Mutating a minibinder against uroporphyrinogen-III synthase

The target, uroporphyrinogen-III synthase from Gammaproteobacteria: MTRVENSAHEHDSHAPRSDSLANHCVLVTRPQDQQAELISAFESHGAQTIALPLLQIAPPSAGEHAATLRRSLLELDLFDTLIFISTNAVRAGVAAIEDYWPQFPVGIQVVAIGPSTAALAQKLLCCEVAVAAGGVTSEDLLSSGVLDNLKGKRVGIFRGEGGRDTLAEGIRDRGGRVDYFEVYRRLICDYTQDELEAVMSGKIPTALTATSGESLAALLALAPRLEAASGDRASIASRPERRAADTPNRSSRLALPLLEMPLIVPSDRVKELALALGFVQPVDAGGADASAFVRALVKLAGKESNAGLD

The starting binder, 71 residues long: MSFYEEYQNFKNKHYQEMKEEAKDNEEIKKEAEKEFKKAREKFREAESEKEVKKIMKEFDKKFRKIMKRLE

The site on the target comprised a loop from Trp101 to Val106, the helical residue Glu98, and a stretch from Gln122 to Glu128 where a helix gave way to a loop. The binder faced it mainly with helices 1 and 2. All structures and binding changes here were computed from predicted interfaces, and none was measured. Each candidate was made from the running best, initially the starting design, and compared with it.

Candidate 1 was Tyr4Asn, in the binder's helix 1. Tyr4 hydrogen-bonded to the target's Gln122 and lay against Gln122, Cys126, Cys127 and Glu128. The predicted call was far worse. The complex could not be modelled reliably, perhaps because asparagine was too small to cover the patch under the ring.

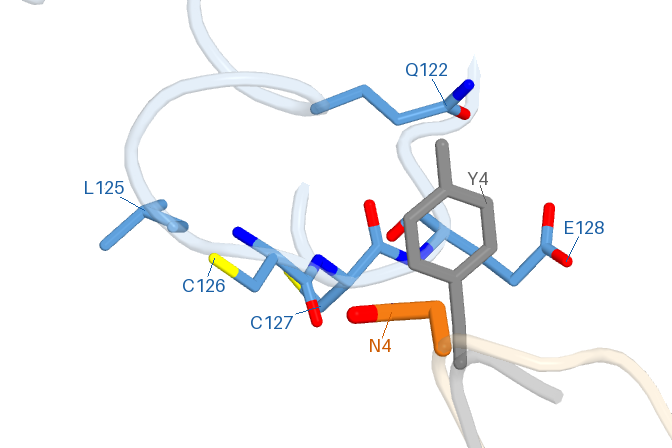
Tyr4Asn overlaid on the earlier pose, with the old side chain gray, the new one orange, and target residues Gln122 and Leu125 to Glu128 blue. Each close-up shows one of several predicted models, with close polar atoms joined by dashes; the text counts only contacts that most of the models share.

Candidate 2, Tyr4Phe, kept that ring and removed the hydroxyl, the side chain's polar link to target Gln122. Scoring placed its predicted binding far below the running best. No dependable binding arrangement emerged, suggesting that the hydroxyl mattered and a ring alone was insufficient.

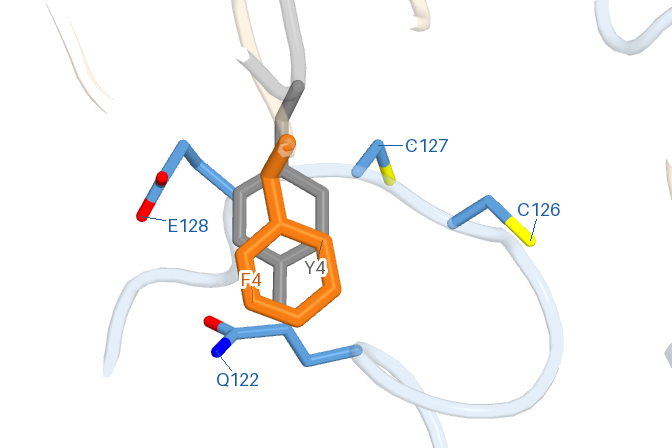
Tyr4Phe beside target residues Gln122, Cys126, Cys127 and Glu128.

Candidate 3 was Arg44Ala, in helix 2. Arg44 formed a salt bridge with the target's Glu98, and both touched Leu124 and hydrogen-bonded to its backbone. The mutation was predicted to weaken binding greatly. The binder's placement became uncertain, plausibly because a methyl group offers neither the charge nor the reach for those contacts.

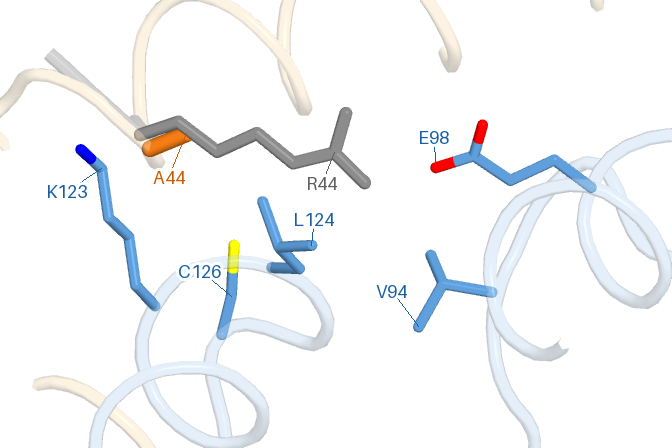
Arg44Ala overlaid on the earlier pose, near target residues Val94, Glu98 and Leu124.

Candidate 4, Ser2Arg, changed the binder's opening loop, where serine sat against the target's Glu128 and hydrogen-bonded to it. The computed verdict was much worse, with no trustworthy pose. Arginine beside glutamate looks attractive on paper, but this spot may have had room only for a small polar group.

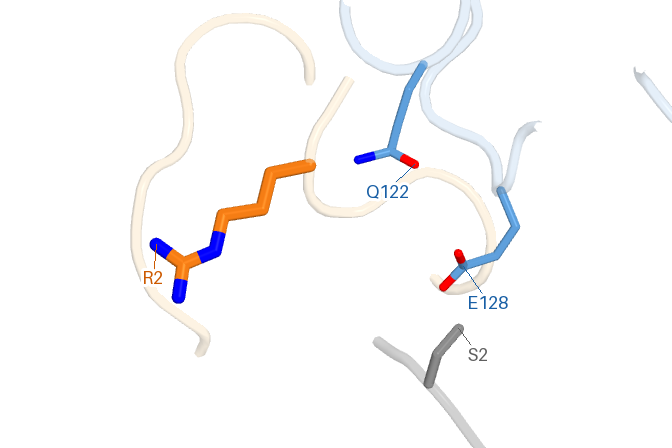
Ser2Arg overlaid on the earlier pose, with target residues Gln122 and Glu128.

Candidate 5, Tyr4Glu, put an acid in place of the ring covering the target's Gln122 and Cys126 to Glu128. The prediction put it well below the running best. Its contacts could not be established, but losing the aromatic surface and bringing negative charge toward target Glu128 were both likely costs.

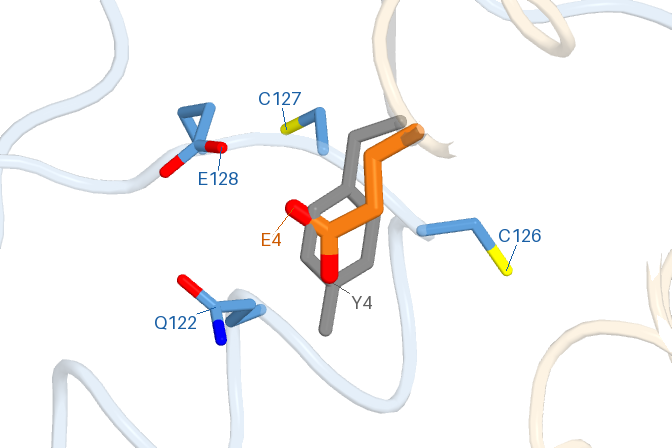
Tyr4Glu overlaid on the earlier pose, with target residues Gln122 and Cys126 to Glu128.

Candidate 6, Tyr4Trp, offered the same target patch a larger aromatic group. Its modelled effect was to weaken binding sharply, and the docking was unresolved. Tryptophan can donate a hydrogen bond, but from a different position, so the patch seemed to favor tyrosine's shape and hydroxyl together.

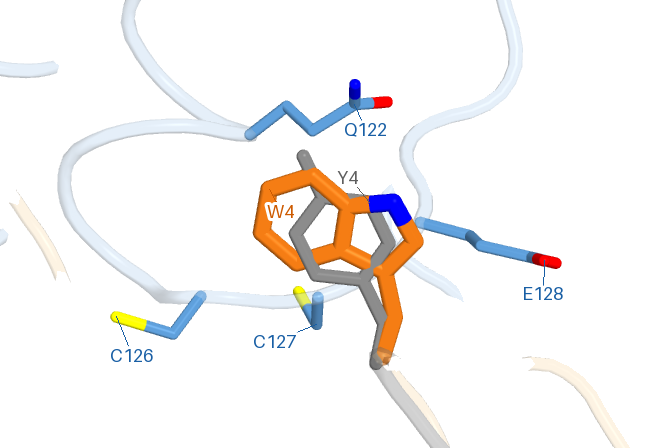
Tyr4Trp with target residues Gln122, Cys126, Cys127 and Glu128.

Candidate 7 combined Asn9Asp in helix 1 with Phe36Tyr in helix 2. Asn9 only grazed the target's Val106, while Phe36 rested on its Pro102 and Gln103. The predicted call was far worse, and no reliable complex was obtained. A hydroxyl forced into a packed contact could have been responsible, but so could the new charge.

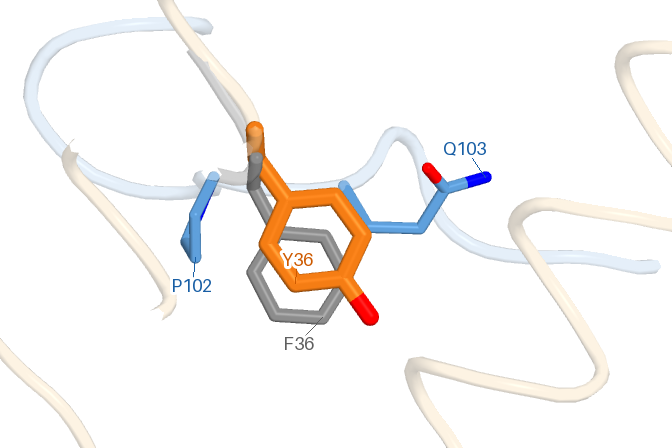
Phe36Tyr beside target residues Pro102 and Gln103.

Candidate 8 was Asn12Asp, in helix 1. Asn12 touched the target's Gln103 and Val106 and hydrogen-bonded to the backbone of Phe104. Scoring placed its predicted binding above the running best, and the mutation was carried forward. Asp12, similar in size but negatively charged, kept only the contact with Val106, so the contacts did not explain the gain.

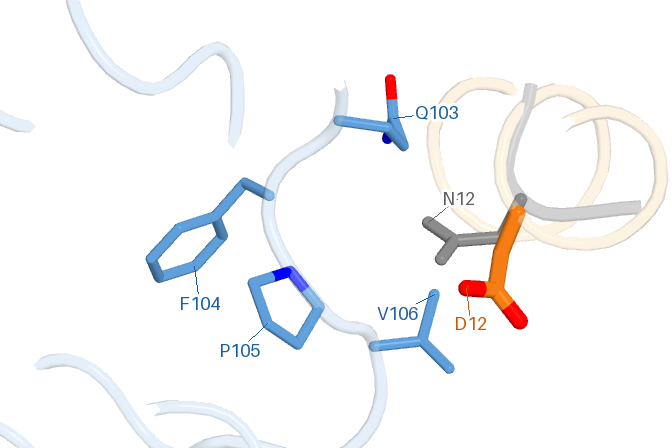
Asn12Asp with target residues Gln103, Phe104, Pro105 and Val106.

Candidate 9 paired Tyr15Thr with Arg44Glu. Tyr15, in helix 1, lay across the target's Trp101, Pro102 and Gln103, and Arg44 still held its Glu98 and Leu124. Together the mutations were expected to weaken binding severely. The binder could not be placed with confidence. Lost ring packing and an acid facing Glu98 were both plausible causes, and this candidate could not separate them.

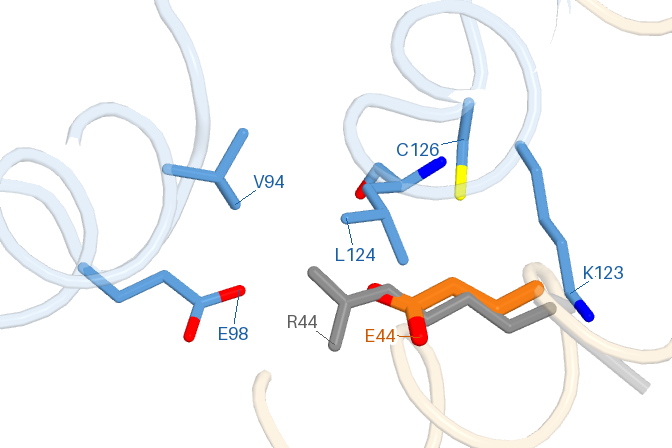
Arg44Glu overlaid on the earlier pose, near target residues Val94, Glu98 and Leu124.

Candidate 10 was Lys11Arg, in helix 1, where lysine lay against the target's Gln103 and hydrogen-bonded to it. The computed call was better, making this the running best, with Asp12 retained. Arg11 still touched Gln103 and now hydrogen-bonded to the target backbone at Leu125 and Cys126, which its broad guanidinium group probably suited. The pose also shifted. The binder's Tyr4 lost its hydrogen bond to Gln122 and its packing with Cys126 and Cys127. The binder's Glu5 met target Glu128, gaining packing and a backbone hydrogen bond while bringing like charges close. The improvement was presumably the net result of these trades.

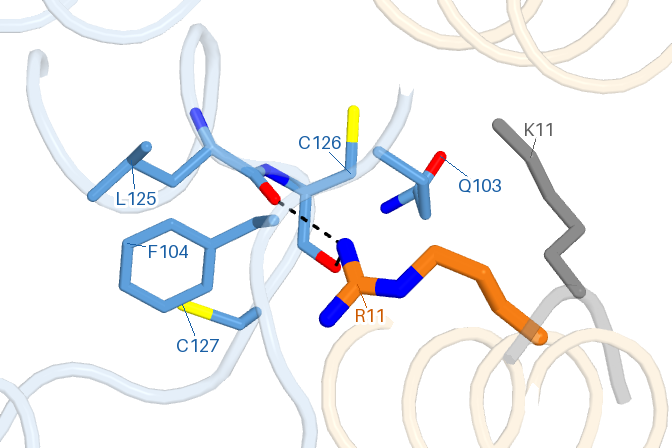
Lys11Arg with target residues Gln103, Leu125 and Cys126.

Candidate 11 combined Tyr4Asn with Glu27Asp. In the shifted pose Tyr4 rested on the target's Gln122 and Glu128, while Glu27, in helix 2, had no consistent partner on the target. The pair was predicted to fall below the running best. Asn4 merely brushed Gln122 and Glu128, and Asp27 made no lasting contact, so lost ring packing was the likelier cause.

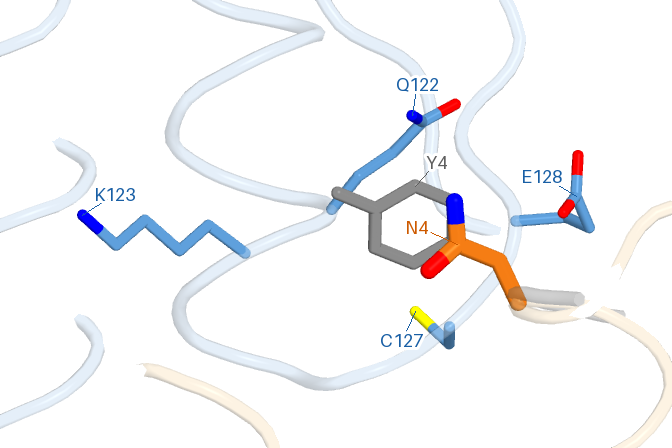
Tyr4Asn in candidate 11, with target residues Gln122, Lys123, Cys127 and Glu128.

Candidate 12 joined Tyr4Asn to Glu33Lys, removing the same ring and reversing the charge of a helix 2 residue that leaned on the target's Pro102. The modelled effect was much weaker binding. No credible pose remained, and the charge reversal's share of the loss was unclear.

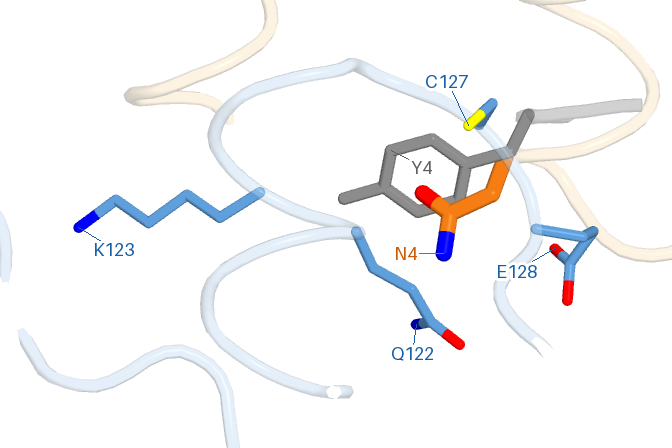
Tyr4Asn in candidate 12, with target residues Gln122, Lys123, Cys127 and Glu128.

Candidate 13 made Tyr4Asn alone, again replacing the ring on target Gln122 and Glu128. The predicted verdict was far worse. Asn4 made only glancing contact with those residues and Cys126, suggesting that tyrosine mattered even in the shifted pose. The contacts did not explain why the loss had been milder alongside Glu27Asp.

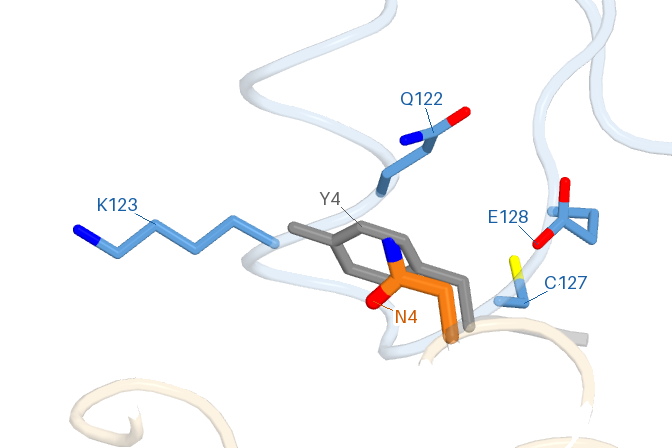
Tyr4Asn in candidate 13, with target residues Gln122, Lys123, Cys127 and Glu128.

Candidate 14 combined Arg11Met with Ser48Asn. Arg11 touched the target's Gln103 and bonded to the backbone of Leu125 and Cys126, whereas Ser48, in a binder loop, had no stable target contact. Scoring put predicted binding above the running best, and both mutations were kept. Met11 lay against Gln103 without the backbone bonds, and Asn48 gained no stable contact. The binder's Tyr4 recovered its hydrogen bond to target Gln122 and its packing with Cys126 and Cys127, while the binder's Glu5 left target Glu128. Methionine's long, uncharged chain may have preserved packing while letting the tyrosine reseat and the acids separate, although neither mutation was tested alone.

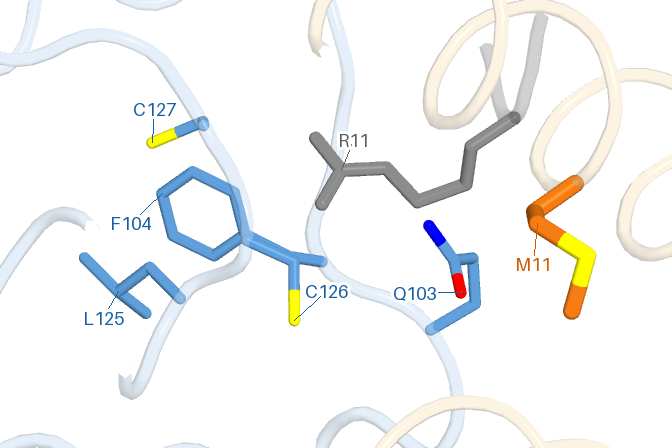
Arg11Met with target residues Gln103, Leu125 and Cys126.

Candidate 15, Met11Asn, put a short polar side chain where methionine had rested on the target's Gln103. The change was predicted to weaken binding greatly. Asn11 touched Gln103 and even hydrogen-bonded to it, but the binder's Gln8 lost its bonds to the target backbone at Leu125 and Cys126, and the binder's Phe36 lost contact with Gln103. Lysine, arginine and methionine are all long, so the shorter residue may have reached its partner at its neighbors' expense.

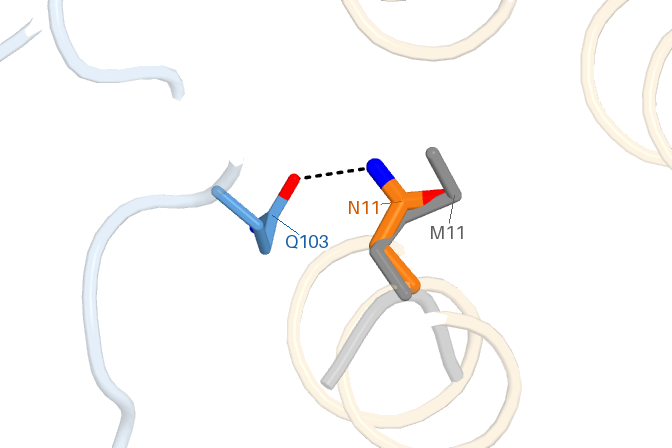
Met11Asn beside target residue Gln103.

Candidate 16 was Gln8Ile, in helix 1. Gln8 hydrogen-bonded to the target's Gln103 and to the backbone of Leu125 and Cys126, bridging the two sides of the site. The computed call was far worse, and the binding geometry was left uncertain. Isoleucine's branched hydrocarbon side chain cannot form hydrogen bonds, which probably broke that bridge.

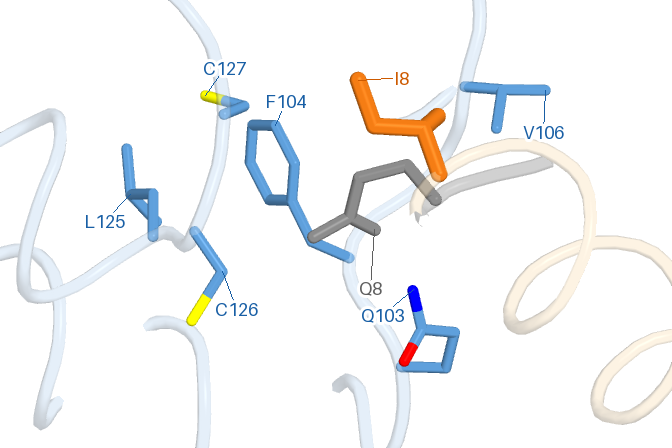
Gln8Ile overlaid on the earlier pose, near target residues Gln103, Leu125 and Cys126.

The best design overall was candidate 14, which differed from the start by Lys11Met, Asn12Asp and Ser48Asn. It was predicted to bind far better than the starting design, with a confidently modelled interface.

Its sequence: MSFYEEYQNFMDKHYQEMKEEAKDNEEIKKEAEKEFKKAREKFREAENEKEVKKIMKEFDKKFRKIMKRLE

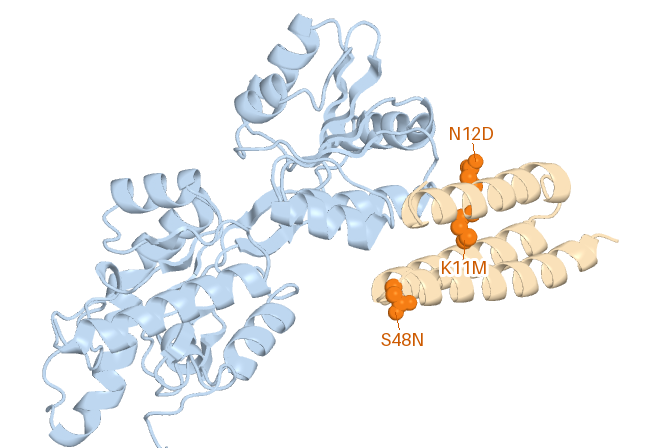
The whole final complex, with the target pale blue, the binder pale orange, and the side chains of Met11, Asp12 and Asn48 as orange spheres.

Against this target, the predictions favored a binder with tyrosine at position 4 to cover target Gln122 and Cys126 to Glu128, glutamine at 8 to link target Gln103 with the backbone of Leu125 and Cys126, and arginine at 44 to reach target Glu98 and Leu124. They also favored a small polar serine at 2, aspartate over asparagine at 12, and a long side chain at 11, methionine in the best design. The binder's Tyr15, Glu33 and Phe36 covered the target loop and seemed worth keeping, though each was changed only alongside another mutation. Its Tyr7 and Phe43 on target Cys126, and its Arg40 paired with target Glu98, were never varied. The predictions argued against replacing Tyr4 even with another aromatic residue, putting a bulky arginine at 2, making 8 nonpolar, shortening 11 or removing the long, positive side chain at 44. They also showed that a new hydrogen bond was no guarantee of improvement when contacts nearby were lost.